Client: How can a nanobody grip a site made mostly of β-strands? This one, on an antibiotic biosynthesis monooxygenase from unclassified Gammaproteobacteria, mixes exposed backbone, greasy side chains and charges.

The target sequence, possibly one domain of the protein, is: MTVVLEGYIRVPPNEIKTLRYKLQAHIEQTLDEESCLAFEVTQDDHDPGVFHVFEKFVDEEAFNAHQARIKVSEWGAVSKNVIRFYCKRREA

The starting nanobody is: QVQLVESGGGSVQAGGSLRLSCAASGSTSSISVMGWFRQAPGKEREGVAALAISKGFTYYADSVKGRFTVSLDNAKNTVYLQMNSLKPEDTALYYCAAQPDDDDETIFDPDDAYWGQGTQVTVSA

Backbone model:
Amino acid sequence: MTVVLEGYIRVPPNEIKTLRYKLQAHIEQTLDEESCLAFEVTQDDHDPGVFHVFEKFVDEEAFNAHQARIKVSEWGAVSKNVIRFYCKRREA
Amino acid sequence: QVQLVESGGGSVQAGGSLRLSCAASGSTSSISVMGWFRQAPGKEREGVAALAISKGFTYYADSVKGRFTVSLDNAKNTVYLQMNSLKPEDTALYYCAAQPDDDDETIFDPDDAYWGQGTQVTVSA
């Protein structure tokens, strides 16, 4: 069962410039994970602080490992004021 | 314990609108996210829209963005799904779901949620 997350993040207005660069590094690092099948992030056309996110992992264990890695990563440290809203689902 | 009761389903022609309601009762103070899912015959259940209750943030599936709006009436513990510009592809059994507090508030996981019985939406060409 693959795990899919779909949703968005909201970056505080005063952090947008800095976090865009950190987010790009986070995307590249996540795509280097063999268990990550997709990791897509798109800035909203109308609200520059909103980024739409689609993530796909091979299974629940891969997803949980990714979440644990984020907690100790640079992205995790600098993004603690970022608001996240995802819907999780499982696909065959 | 949380009980969810959906209403507002029905039949409509393509291009029409419907408004679904989901009334929550019971231990509602423990709910962090409410959402709408749908399942068409022979298809997997898919997420449609969700709302984080305390922060008011919303999520929409790409297939419904710009057409559907989720909202909350805190006074009635009721979440709504306004469905505009309906298409035959929107035909499905629509379920309300509620996520308990003891999960990560930023991720809605339907396997941990409370579920309603569903309300049928049928869109004819």

Consultant: It has to replace the water around those groups with suitable partners. At the start, the binder's CDR1 and CDR2 loops gather around target Phe85, while CDR3 hydrogen-bonds to the backbone of target Tyr86 and Lys88 and forms salt bridges with Lys88 and Arg90. All structures and outcomes here are computed, not measured. Numbering is sequential along each chain, without an antibody scheme.

Client: What happens with F57Y and Y59H in CDR2, plus T106V and D111E in CDR3?

Consultant: The design comes out ahead in the prediction and becomes the working design. Binder Tyr57 trades target Phe85 for Arg10, and the smaller His59 gives up target Glu6 and Gly7. Binder Val106 keeps its backbone bond to target Tyr86 and shifts from Arg84 to Phe85, a plausible partner for a nonpolar side chain. Binder Glu111 preserves the salt bridge to target Arg90. No replacement can take sole credit.

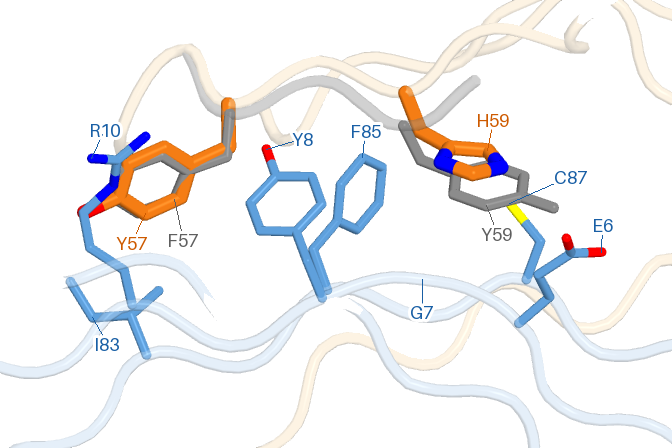
Y59H and F57Y near target Glu6, Arg10, Ile83, Phe85 and Cys87, with old side chains gray, new ones orange and target residues blue. Throughout, dashed lines are the polar contacts of just the one model drawn; a bond that most other predictions lack is treated as absent in the text.

Client: And V33E, in CDR1?

Consultant: Predicted affinity falls. Binder Glu33 touches target Phe85 as valine does, but probably pays for holding a charge against a nonpolar ring.

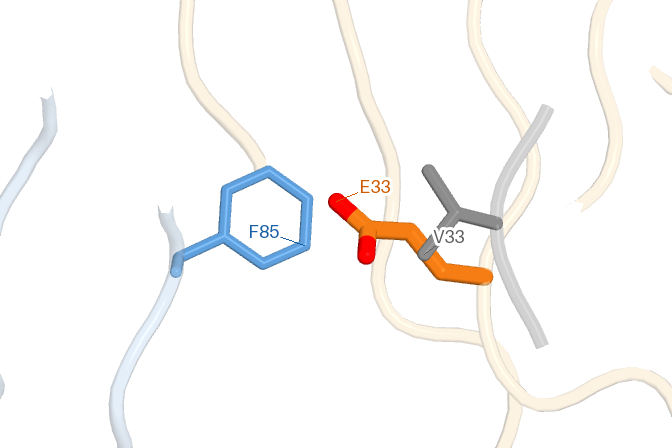
V33E beside target Phe85.

Client: What about Y57F, H59Y, D109P and E111D?

Consultant: That design ranks far lower. Binder Phe57 exchanges target Ile83 for Tyr8, and Tyr59 recovers its starting contacts. In CDR3, Pro109 and Asp111 leave target Lys88 and Arg90 without their salt bridges, and binder Glu105 loses its bridge to target Arg84. Lost charge pairing is the likeliest cause.

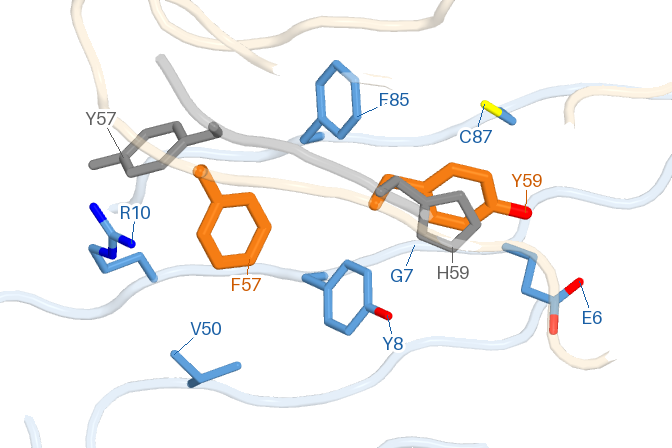
H59Y and Y57F near target Glu6, Gly7, Tyr8, Arg10 and Phe85.

Client: How about Y57F with D104Y and V106I in CDR3?

Consultant: The prediction is essentially unchanged, so the working design stays. Binder Phe57 adds target Tyr8, Tyr104 reaches target Arg84, and Ile106 gains a backbone bond to that arginine. Extra contacts do not guarantee a better result.

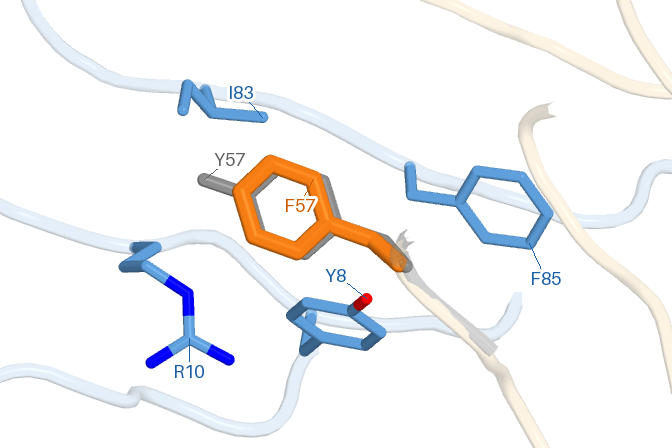
Y57F among target Tyr8, Arg10, Ile83 and Phe85.

Client: Suppose we combine K55Y and Y57D in CDR2 with D109Q and E111M.

Consultant: This is predicted to weaken binding greatly. No reliable complex emerges, so the new contacts are unknown. The design removes the ring lying against target Arg10 and Ile83 and both acids serving target Lys88 and Arg90; either loss could matter.

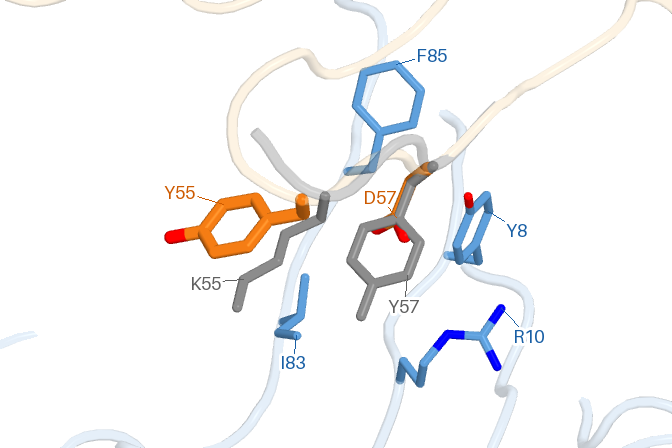
Y57D and K55Y laid onto the earlier design's pose, near target Tyr8, Arg10, Ile83 and Phe85.

Client: And Y57F with D103N, E105V and V106T in CDR3?

Consultant: The predicted effect is negative. Binder Phe57 adds target Tyr8 and Phe85, and position 103 has no lasting contact either way. However, Val105 loses glutamate's salt bridge to target Arg84 and hydrogen bond to Gln67, while Thr106 leaves target Phe85. Those losses may outweigh the gains.

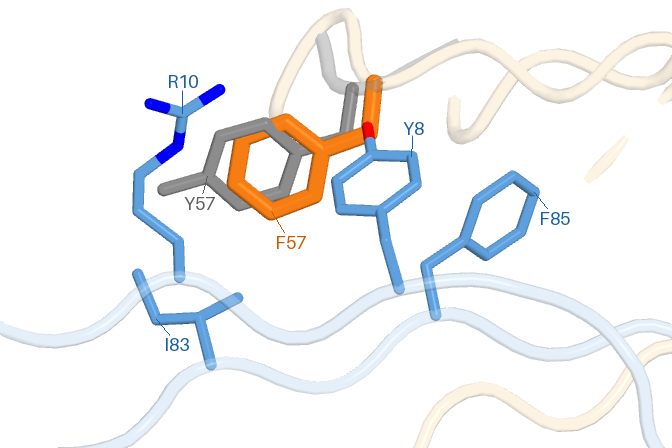
Y57F with target Tyr8, Arg10, Ile83 and Phe85.

Client: What do V33L, L51Y in CDR2, and E111Q do?

Consultant: They come out behind in the prediction. Binder Leu33 only grazes target Phe85, where valine sits against it, and position 51 remains marginal. Neutral Gln111 still touches target Arg90 but cannot form the salt bridge, and binder Tyr57 loses target Arg10. The blame could be shared.

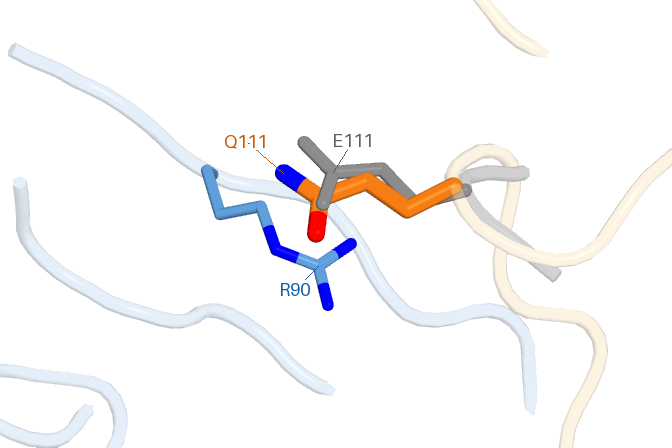
E111Q beside target Arg90.

Client: How do A50V and T58Y in CDR2 fare with F108S and P110W in CDR3?

Consultant: Predicted affinity falls sharply, and the binder's placement becomes uncertain. In the working design, Ala50 meets target Phe85, Thr58 bonds to target Tyr8 through backbone, Phe108 covers target Cys87, and Pro110 brushes target Lys88. Crowding, loss of the ring or a reshaped loop could each contribute.

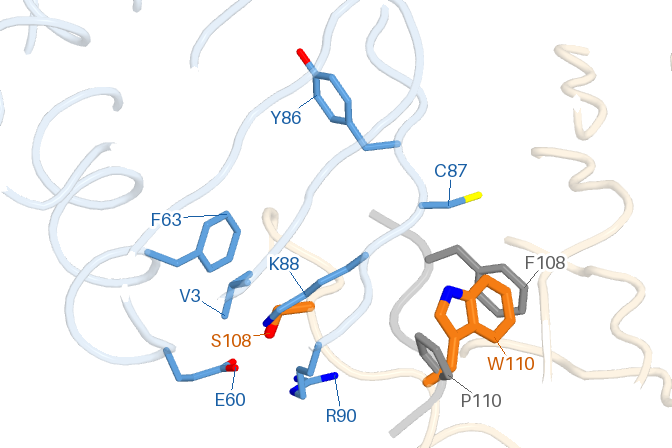
F108S and P110W laid onto the earlier design's pose, near target Tyr86, Cys87, Lys88 and Arg90.

Client: What about Y57V alone?

Consultant: It ranks lower. Binder Val57 keeps target Ile83 but loses Arg10, suggesting that a ring's reach and flat face are useful here.

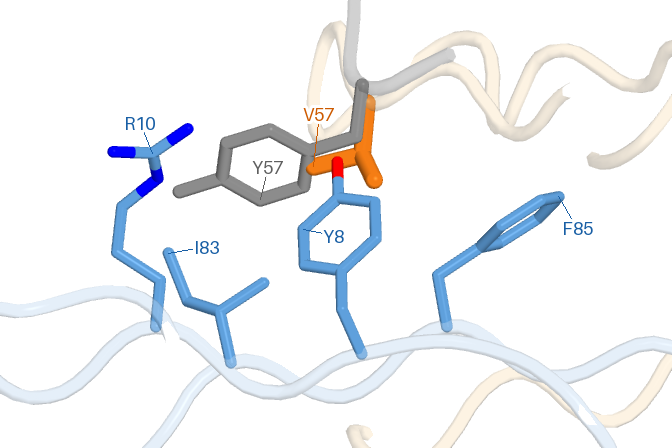
Y57V near target Tyr8, Arg10, Ile83 and Phe85.

Client: And A52V, in CDR2?

Consultant: It is predicted to weaken binding. Like alanine, binder Val52 touches target Phe85, but binder His59 loses target Cys87 and binder Glu105 loses its bridge to target Arg84. The added bulk may nudge the whole interface.

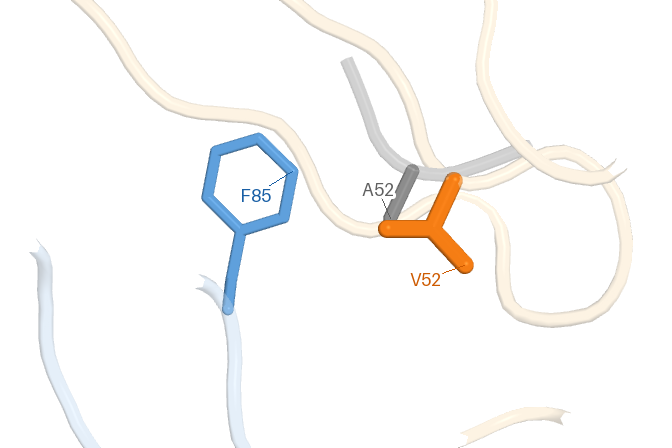
A52V beside target Phe85.

Client: Take Y57E, T58L, F108Y and D109T together.

Consultant: They come out far behind in the prediction, with no trustworthy binding arrangement. The ring by target Ile83 and the acid pairing with target Lys88 and Arg90 both go, and a hydroxyl joins the ring by target Cys87. Their effects cannot be separated.

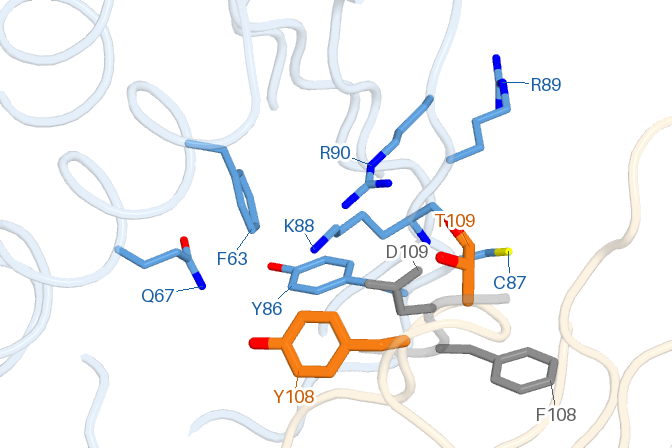
F108Y and D109T near target Tyr86, Cys87, Lys88 and Arg90.

Client: What of K55Y, Y57F and V106I?

Consultant: Predicted affinity rises, making this the working design. Binder Tyr55 rests on target Ile83, which lysine hardly reaches. Phe57 spans target Tyr8, Arg10, Ile83 and Phe85, and Ile106 adds the backbone bond to target Arg84, though binder His59 leaves Phe85. Y57F and V106I brought no net gain alongside D104Y, which hints at a role for Tyr55 without isolating it.

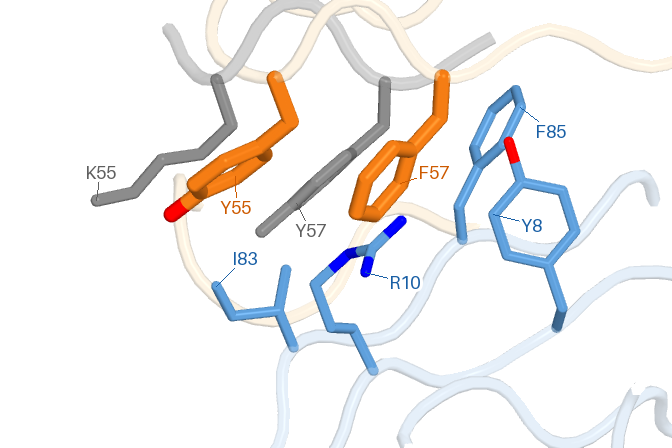
Y57F and K55Y near target Tyr8, Arg10, Ile83 and Phe85.

Client: Does G56D, in CDR2, change anything?

Consultant: The predicted effect is about neutral, so glycine stays. Binder Asp56 makes a salt bridge with target Arg10 where glycine has no stable contact. Shedding water or losing glycine's flexibility may cancel the benefit.

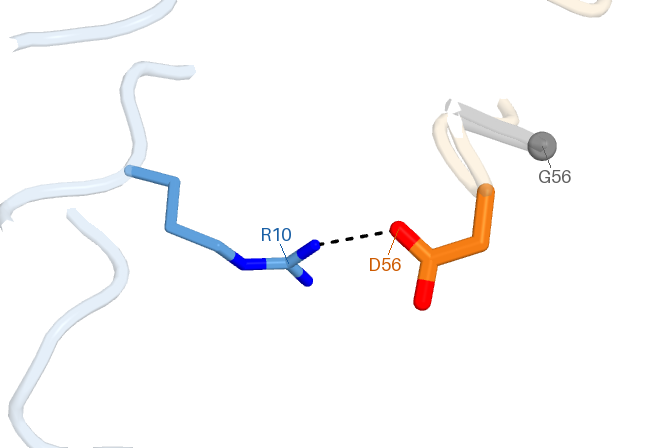
G56D beside target Arg10.

Client: And A52M with I106P and I107A in CDR3?

Consultant: The design ranks much lower. Binder Met52 adds target Ile83, but Pro106 loses the backbone bonds to target Arg84 and Tyr86, and Ala107 no longer reaches target Lys88. Binder His59 and Glu105 also lose contacts. Proline has no backbone hydrogen to donate, so disrupted strand pairing is a plausible cause.

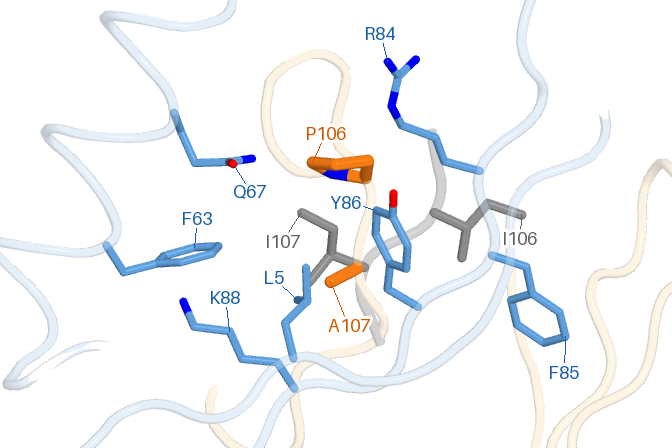
I107A and I106P near target Arg84, Phe85, Tyr86 and Lys88.

Client: What does D104Y do by itself?

Consultant: The predicted effect is positive, and this becomes the working design. Binder Tyr104 keeps aspartate's backbone bond to target Arg84 and adds contact with Ile83. Covering that greasy side chain apparently outweighs the loss of binder Glu105's hydrogen bond to target Gln67. In the earlier combination this tyrosine meets Arg84 instead, so context seems to matter.

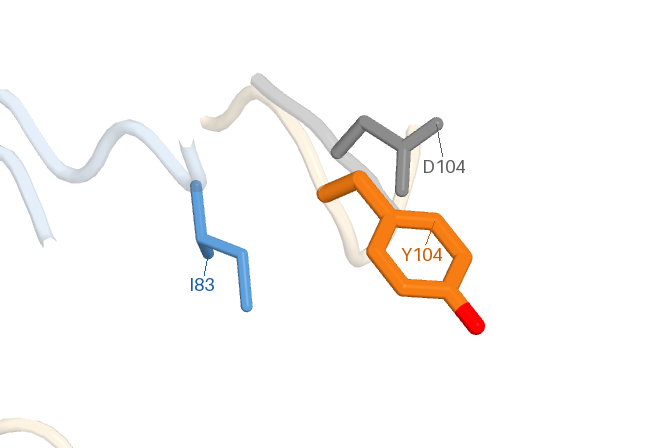
D104Y beside target Ile83.

Client: How about F57T, Y104R and D109Y?

Consultant: Predicted affinity falls steeply, and no dependable complex is modelled. Two rings touching target Ile83 disappear, along with the acid bridging target Lys88 and Arg90. Binder Arg104 might also be repelled by target Arg84.

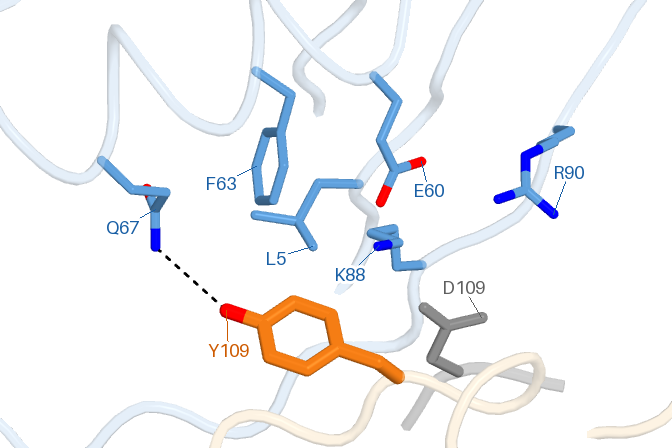
D109Y near target Glu60, Lys88 and Arg90.

Client: And A52G, E105G and D109Y?

Consultant: The predicted effect is strongly negative, with the binder's position unresolved. The glycines remove side chains touching target Phe85 and Arg84 and may loosen the loops, while Tyr109 cannot supply aspartate's charge.

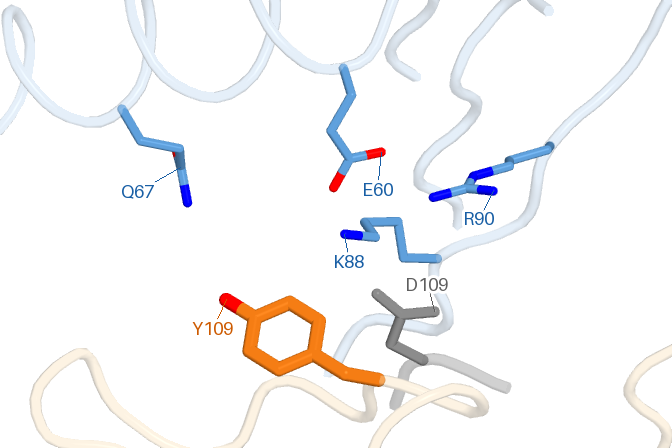
D109Y with target Glu60, Gln67, Lys88 and Arg90.

Client: What happens with A50L, F57W and E105L?

Consultant: That design comes out far behind in the prediction. Binder Leu50 presses on target Cys87, which binder His59 loses. Trp57 keeps phenylalanine's partners, and Leu105 adds target Tyr86 while removing the acid beside target Arg84. Crowding or lost charge may contribute, but the contacts do not explain so large a drop.

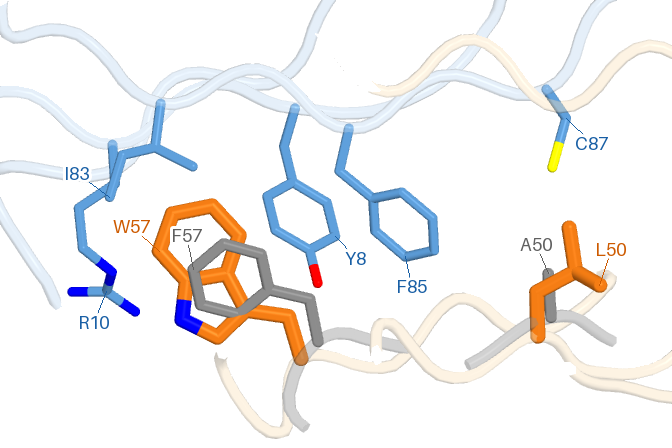
F57W and A50L near target Tyr8, Arg10, Ile83, Phe85 and Cys87.

Client: And F57L, F108L and D109S?

Consultant: They are predicted to weaken binding substantially. Binder Leu57 loses target Arg10 and Ile83, Leu108 keeps its backbone bonds but leaves target Cys87, and Ser109 makes no salt bridges. Binder Tyr104 trades its backbone pairing with target Arg84 for another hydrogen bond there and contact with Lys71, evidently too little compensation.

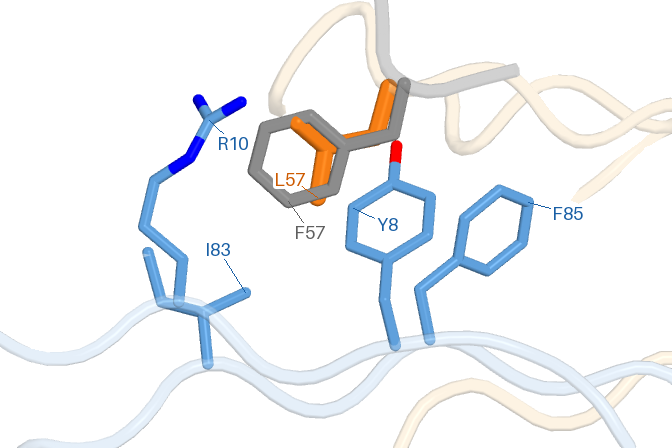
F57L near target Tyr8, Arg10, Ile83 and Phe85.

Client: Which design is best overall?

Consultant: The one carrying K55Y, Y59H, D104Y, T106I and D111E, with position 57 back at phenylalanine. It ranks far higher than the start, with a confidently predicted interface.

Its sequence is: QVQLVESGGGSVQAGGSLRLSCAASGSTSSISVMGWFRQAPGKEREGVAALAISYGFTHYADSVKGRFTVSLDNAKNTVYLQMNSLKPEDTALYYCAAQPDDDYEIIFDPEDAYWGQGTQVTVSA

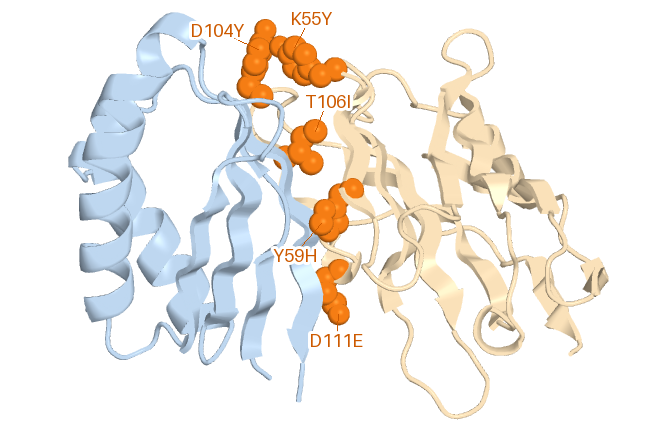
The final complex, with the target pale blue, the binder pale orange and side chains differing from the start as orange spheres.

Client: So what does this target want from a binder?

Consultant: The predictions favor a CDR3 whose backbone, at binder positions 104, 106 and 108, pairs with target Arg84, Tyr86 and Lys88. Around it they favor nonpolar cover: binder Tyr55, Phe57 and Tyr104 on target Ile83; compact Val33 and Ala52, with Ile106, on target Phe85; Ile107 on target Tyr86; and Phe108, with the more polar His59, on target Cys87. They also favor acids at binder 105, 109 and 111, facing target Arg84, Lys88 and Arg90. Every design lacking Asp109 ranks far lower, though each carries other replacements too.

The predictions argue against a charge at binder 33, extra bulk at 52 and losing the ring at 57. On evidence from combined replacements only, they also discourage proline at 106 and neutralizing those CDR3 acids.